Editing a nanobody against a Methylophilaceae cytochrome c domain-containing protein

Target, the cytochrome c domain-containing protein: MNGAPKFQNNRDWASIIKEGKIHVIAEAYNGVRKMPAKGGKPDLTLEDFSGALIYMVNASGGNWSTPTEQEYIKIKNKLSKLSSKK

Starting nanobody (numbered sequentially along the chain): QVQLVESGGGLVQAGGSLRLSCAASGFTSPIFSRHWYRQAPGKEREWVAAIIVPTGITHYADSVKGRFTISRDNAKNTVYLQMNSLKPEDTAVYYCNVEALGPSATFTDYWGQGTQVTVSA

Structure prediction before any mutation:
């Protein structure tokens, strides 16, 4: 996949980075968990998901650190609110 | 245009091995995870294995643990499923699947058209 997606990905990633670590992790994790069940596929833990997402963000121009305990609390609170709105 | 192309399927005797490939092309969104699923005639689609692309972490369904290995070649944008100690109950169409992260941090999944694996007794 060399070359072509990077320009569009950089623009998409800039928008994602601007939204912020806490918001993006919560929204993305919530979205993956709401995808239709697929034959027994297990969910990642929030910690493993966050690490993978941050790796992608930083590879694409971001500068996000591993979430702190306080940041995880904020992420979990946001996830709780997103789940109950359904 | 996004394409996922599976290959490597075929007929094999029980106890044998096959290696499936899934080449991905045309993606404009980052790929988060790559999966294998399978569907036997008259059954619902079953998840088999996954690799989380940024970290390389792998996961397997209990029915295939110890027999199947998912791996990747990032330079070729290809994932593989090495299937050893095959059993007749592994007979199915095998599909690769990609979860890609799009704008606004939402996921979209993409599917290949499948490759047939038949394991004879």
């Amino acid at each position: 996949m060399n070359g072509a997606p990077k320009f569009q990905n950089n623009r998409d990633w800039a928008s994602i980075i601007k939204e912020g670590k806490i918001h993006v992790i919560a929204e993305a994790y919530n979205g993956v968990r709401k995808m239709p069940a697929k034959g027994g596929k297990p969910d990642l833990t929030l910690e493993d998901f966050s690490g993978a997402l941050i790796y992608m963000v930083n590879a694409s121009g971001g500068n996000w650190s591993t979430p702190t305990e306080q940041e995880y609390i904020k992420i979990k609170n946001k996830l709780s609110k997103l789940s109950s709105k359904k | 245009q996004v394409q996922l192309v599976e290959s490597g399927g075929g007929l094999v005797q029980a106890g044998g091995s096959l290696r499936l490939s899934c080449a991905a092309s045309g993606f404009t969104s980052p790929i988060f995870s790559r999966h294998w699923y399978r569907q036997a005639p008259g059954k619902e689609r079953e998840w088999v294995a996954a690799i989380i692309v940024p970290t390389g972490i792998t996961h397997y369904a209990d029915s295939v643990k110890g027999r199947f290995t998912i791996s990747r070649d990032n330079a070729k944008n290809t994932v593989y499923l090495q299937m050893n100690s095959l059993k007749p109950e592994d007979t199915a169409v095998y599909y690769c699947n990609v979860e890609a992260l799009g704008p606004s941090a939402t996921f979209t999944d993409y599917w290949g058209q499948g490759t047939q694996v038949t394991v004879s007794a």

All structures and outcomes here were computed rather than measured, with each edit's effect inferred from the predicted interface.

1. The G26L+P30Y+T55Y+D109T variant may well bind far less tightly than the parent sequence, which at this point was the starting nanobody. In CDR1, G26 had made no stable contact, while P30 lay against target W13 and M56. T55 in CDR2 had touched target A52, and D109 in CDR3 had met target M35 and formed a salt bridge with K38. The variant could not be placed reliably. Two bulky tyrosines and a lost charge pair were plausible causes, but could not be separated.

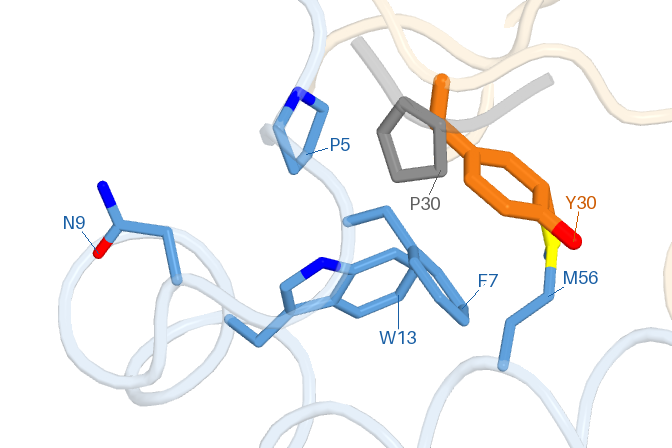
P30Y near target F7, W13 and M56, with the old side chain gray, the new one orange and target residues blue. Throughout, dashed lines are the polar contacts of just the one model drawn; the text counts only contacts that most of the models share.

2. With I31M, affinity probably rose above that of the parent sequence. This CDR1 position only grazed target M56, whether as isoleucine or as the more flexible methionine, so the contacts did not explain the gain. The edit was carried forward.

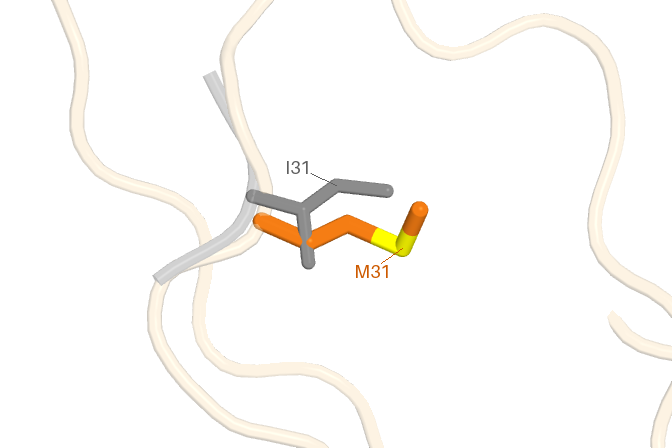
I31M, with no target residue near enough to be drawn.

3. For A50L+P54V+L101M, there was reason to expect stronger binding. In CDR3, M101 kept leucine's contacts with target W13 and M56 and added L53, perhaps because an unbranched chain could settle further into that nonpolar patch. In CDR2, V54 covered target A52, Y55 and M56 just as proline had, and position 50 still had no lasting partner. Binder I57 also picked up target D48, while binder H59 left target L44. No edit could be credited individually, and all three joined the parent sequence.

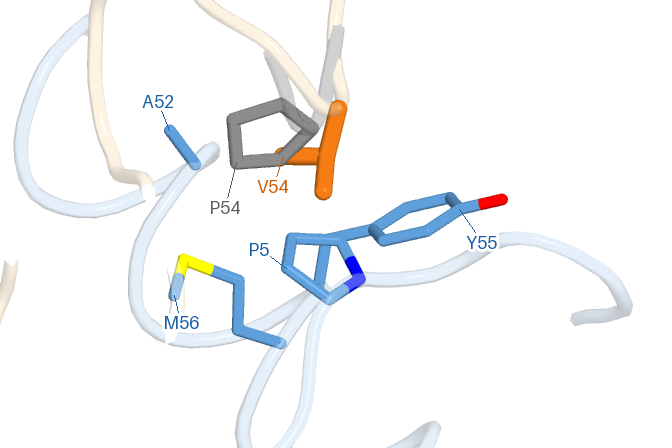
P54V with target A52, Y55 and M56.

4. I52Y was predicted to weaken binding greatly. The CDR2 isoleucine had rested on target L44, whereas the larger tyrosine lay across D48, F49 and A52. Binder H59 gained a hydrogen bond to target D48, and binder F32 traded target L44 for L53. Meanwhile, binder P30 lost target W13 and binder H35 lost target K41. In this background, the ring may have cost its neighbours more than it contributed. The parent sequence stayed.

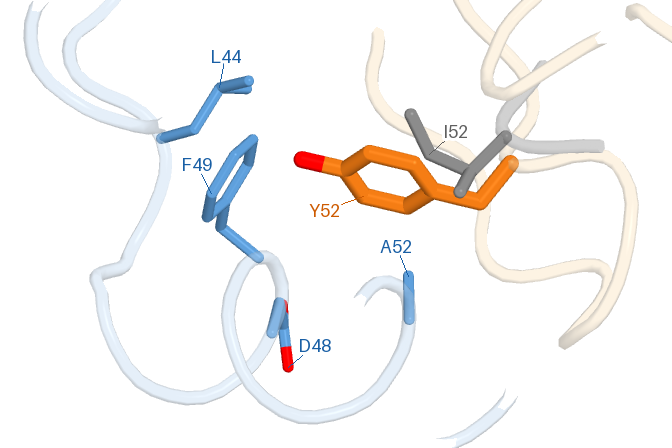
I52Y with target L44, D48, F49 and A52.

5. Had F27W+V54L+D109T been adopted, the target would be expected to be held much more weakly. Position 27 in CDR1 made no regular contact with either ring. L54 kept target Y55 and M56 but gave up A52, which both proline and valine had reached, hinting that a compact side chain fitted better. T109 still touched target M35 but had no charge to offer the nearby lysines. Binder P103 also lost target D12.

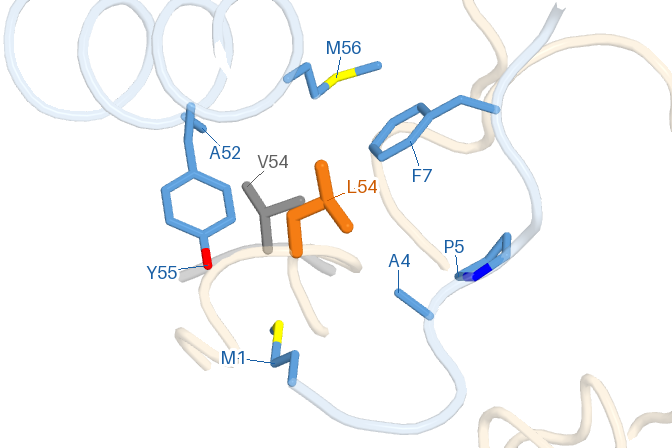
V54L with target A52, Y55 and M56.

6. P30D+L50D+A105Y appeared highly detrimental to predicted binding. P30 had been lying against target P5, F7, W13 and M56, and aspartate retained only F7 and M56, putting a charge beside nonpolar groups. D50 merely brushed target K41. In CDR3, A105 had skimmed target I16, V24 and A28, while tyrosine leaned on V24, E27 and A28 and hydrogen-bonded to E19. The binder shifted, however, and its W47, I57 and P103 lost target G40, D48 and D12, respectively. The new contacts apparently did not make up for the disruption.

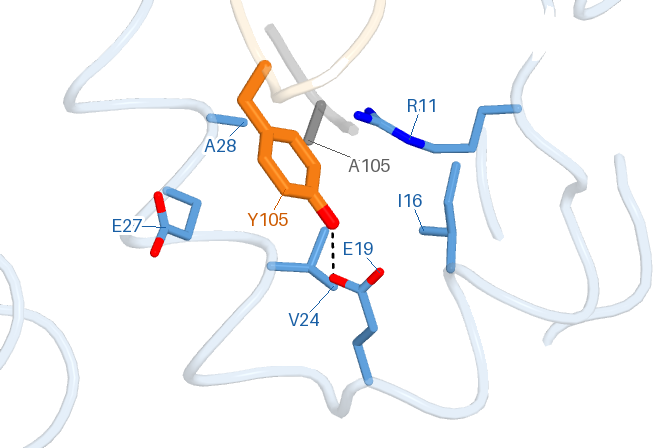
A105Y with target E19, V24, E27 and A28.

7. Taken alone, the G102P variant may well bind far less tightly than the parent sequence. The CDR3 glycine had lightly touched target I16, but proline found no consistent partner, and binder P30 lost target W13. Proline restricts the backbone, which may have been awkward for the loop with the neighbours it had then.

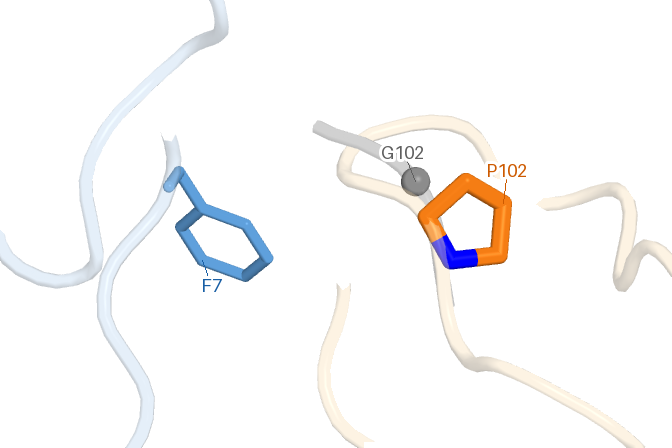
G102P with target F7.

8. With P30F+V53Y+A105N, affinity probably sank far below that of the parent sequence. The variant gave no trustworthy complex. Phenylalanine had replaced the small proline nestled among target P5, F7, W13 and M56, so crowding was possible despite the matching nonpolar chemistry. V53 in CDR2 had been out of regular contact and A105 only in marginal contact, but their replacements could also have been responsible.

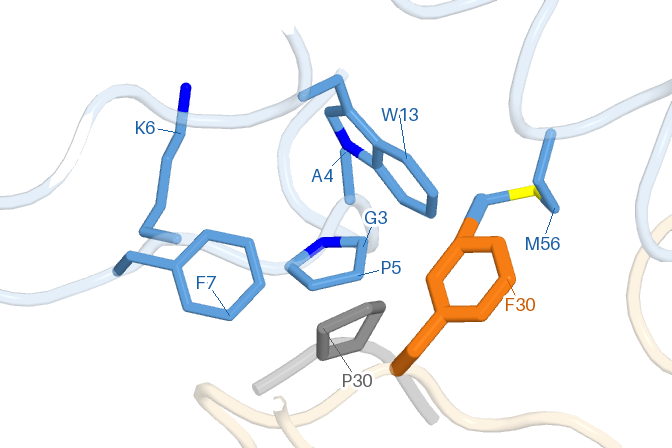
P30F with target P5, F7, W13 and M56.

9. For T28G+S29E+F32L+F107I, there was reason to expect much weaker binding. In CDR1, T28 had only skimmed target K6 and S29 had no stable partner. The phenylalanines had done far more, with F32 in CDR1 against target L44, F49, A52 and M56, and F107 in CDR3 against target A28, V32, M35 and F49. No dependable binding mode emerged. Smaller aliphatic side chains probably left the surface around target F49 underfilled, although neither edit was tested alone.

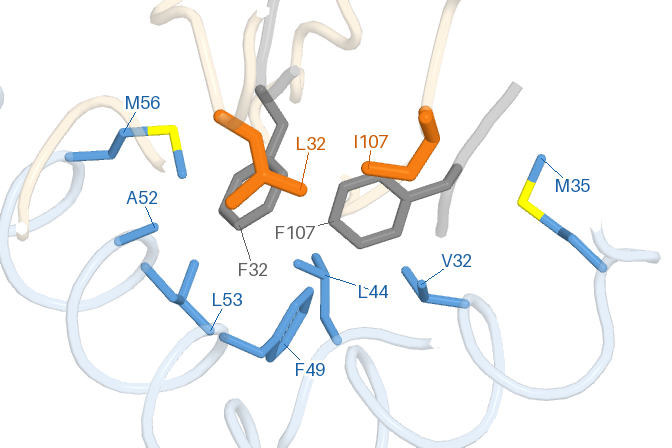
F107I and F32L with target V32, M35, L44, F49, A52 and M56.

10. T28D+M101D+D109E was predicted to weaken binding severely, and the variant's position on the target was uncertain. M101 had sat against target W13, L53 and M56, where an aspartate would have to shed water with no compensating charge. That made it the likeliest culprit, although the acid at peripheral position 28 and the longer glutamate beside target M35 could have contributed.

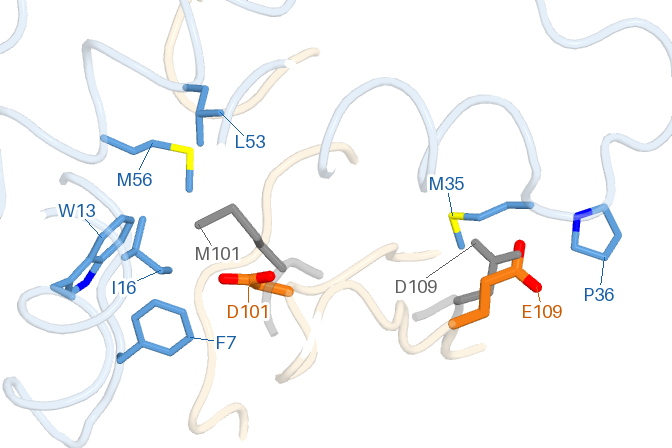
M101D and D109E, laid onto the parent sequence's pose, with target W13, M35, L53 and M56.

11. Had F32R been adopted, the target would probably be held far more weakly. This single edit was enough to leave the binder without a credible placement. The ring had been surrounded by target L44, F49, A52 and M56, and arginine presumably brought a charge that this hydrophobic site could not accommodate.

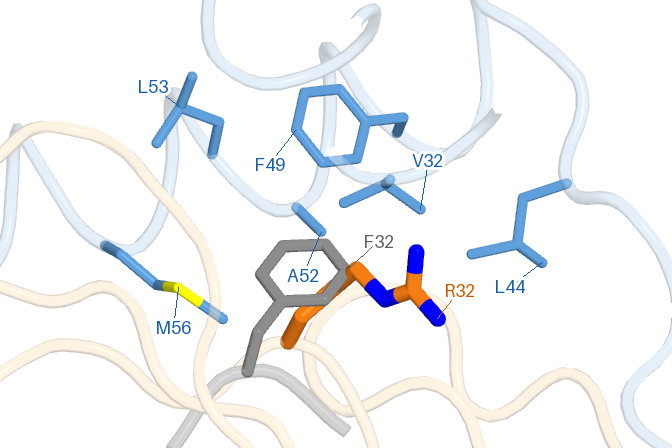
F32R with target L44, F49, A52 and M56.

12. M31I appeared detrimental to predicted binding. Restoring isoleucine merely exchanged a glancing contact with target P5 for one with M56. The result agreed with round 2 in favoring methionine, again without an explanation in the contacts, and M31 was retained.

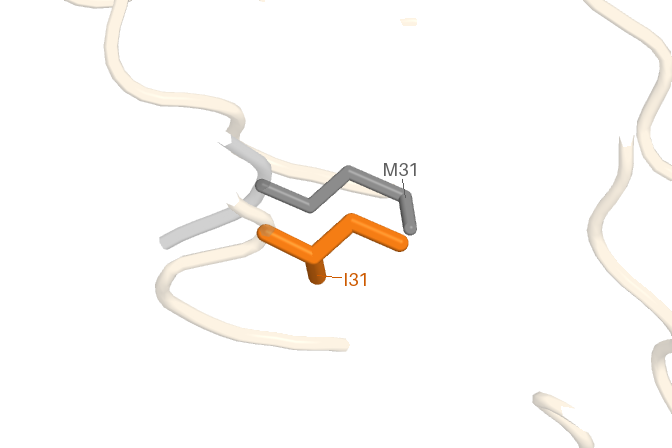
M31I, with no target residue near enough to be drawn.

13. Taken alone, the H35W variant may well bind much less tightly than the parent sequence. H35, at the end of CDR1, had lain against K41 in a target loop. With tryptophan, the complex could not be modelled convincingly, suggesting that there was too little room for the double ring.

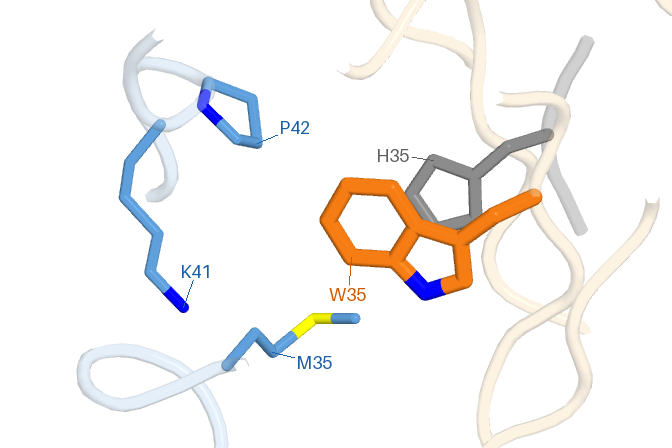
H35W with target M35, K41 and P42.

14. With F27H+T28G+S29G+A105S, affinity probably fell well below that of the parent sequence. H27, like the phenylalanine before it, made no lasting contact. The two glycines brushed target F7 and N9, with G29 also reaching Q8, in place of T28's light touch on K6. S105 settled against target E27 and A28, while binder P103 lost target D12. These changes hardly explained so large a drop, though consecutive glycines may have loosened CDR1.

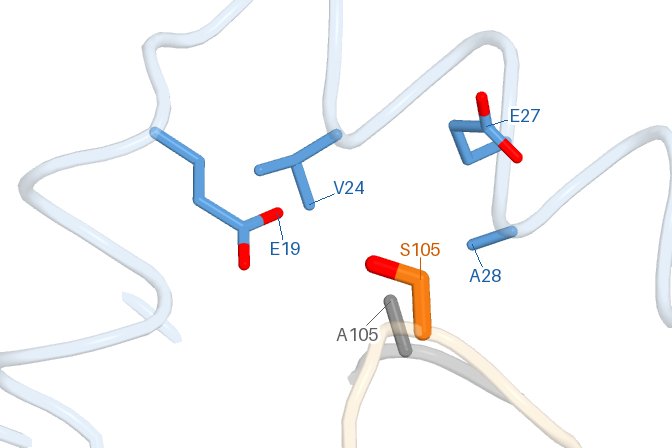
A105S with target V24, E27 and A28.

15. For E99F+P103S+A105G, there was reason to expect far weaker binding. These CDR3 edits removed E99's salt bridge with target K41, the proline that touched target D12, and the methyl group near target I16, V24 and A28. No reliable arrangement was found to show what replaced those contacts. The bulky ring or a more flexible loop could have been at fault.

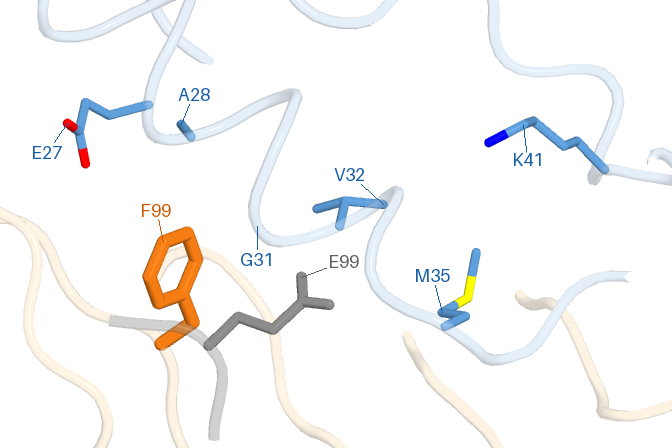
E99F with target V32, M35 and K41.

16. I52Y+E99L+G102P+P103V was predicted to improve binding. L99 gave up the salt bridge with target K41 for nonpolar contact with V32 and M35. Y52 again covered target D48, F49 and A52, but now also hydrogen-bonded to the backbone of L44. P102 grazed target I16, as glycine had, and V103 did likewise in place of proline's contact with D12. The binder shifted, with its H35 moving from target K41 to P42, its F32 from target L44 to L53, and its W47 gaining target D43, while its P30 lost target W13. Since I52Y and G102P had each fared badly alone, the gain evidently depended on the combination, perhaps because the altered CDR3 allowed a pose that suited the tyrosine. All four edits were kept.

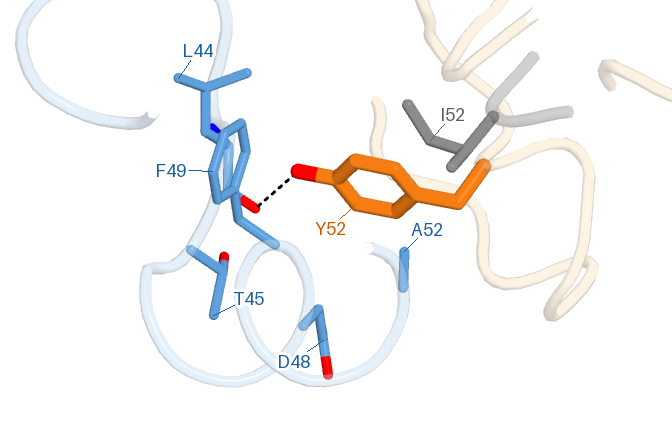
I52Y with target L44, D48, F49 and A52.

The best design was the round 16 variant, carrying I31M+A50L+I52Y+P54V+E99L+L101M+G102P+P103V. It was predicted to bind far better than the starting nanobody, with moderate confidence in its modelled interface.

Final sequence: QVQLVESGGGLVQAGGSLRLSCAASGFTSPMFSRHWYRQAPGKEREWVALIYVVTGITHYADSVKGRFTISRDNAKNTVYLQMNSLKPEDTAVYYCNVLAMPVSATFTDYWGQGTQVTVSA

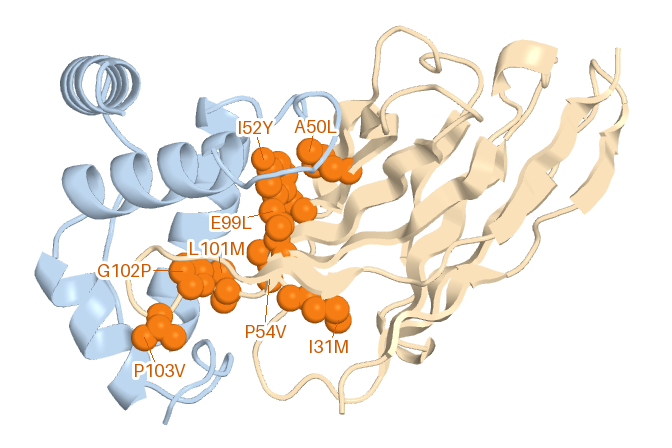
The final complex, with the target pale blue, the binder pale orange and side chains that differ from the start shown as orange spheres.

For this target, the predictions favor nonpolar coverage of its helical surface. Binder F32 and F107 supplied aromatic rings around target F49, M101 a flexible hydrophobic chain against target W13, L53 and M56, and V54 a compact one against target A52, Y55 and M56. Proline at 30 was never successfully replaced, and methionine was preferred to isoleucine at 31 despite little contact. Along the target's loop, binder H35, W47 and L50 covered P42 through L44. Polar anchors came from binder H59 to target D48 and from binder D109 to target K38, which binder W111 also touched. Y52, with its backbone hydrogen bond, and L99, against target V32 and M35, were favored only as a set with P102 and V103.

The predictions argue most directly against arginine at binder position 32, tryptophan at 35, and Y52 or P102 introduced alone. Less directly, since those edits came in groups, they discourage acids at 30 or 101, bulky rings at 30, and smaller side chains at 32 and 107.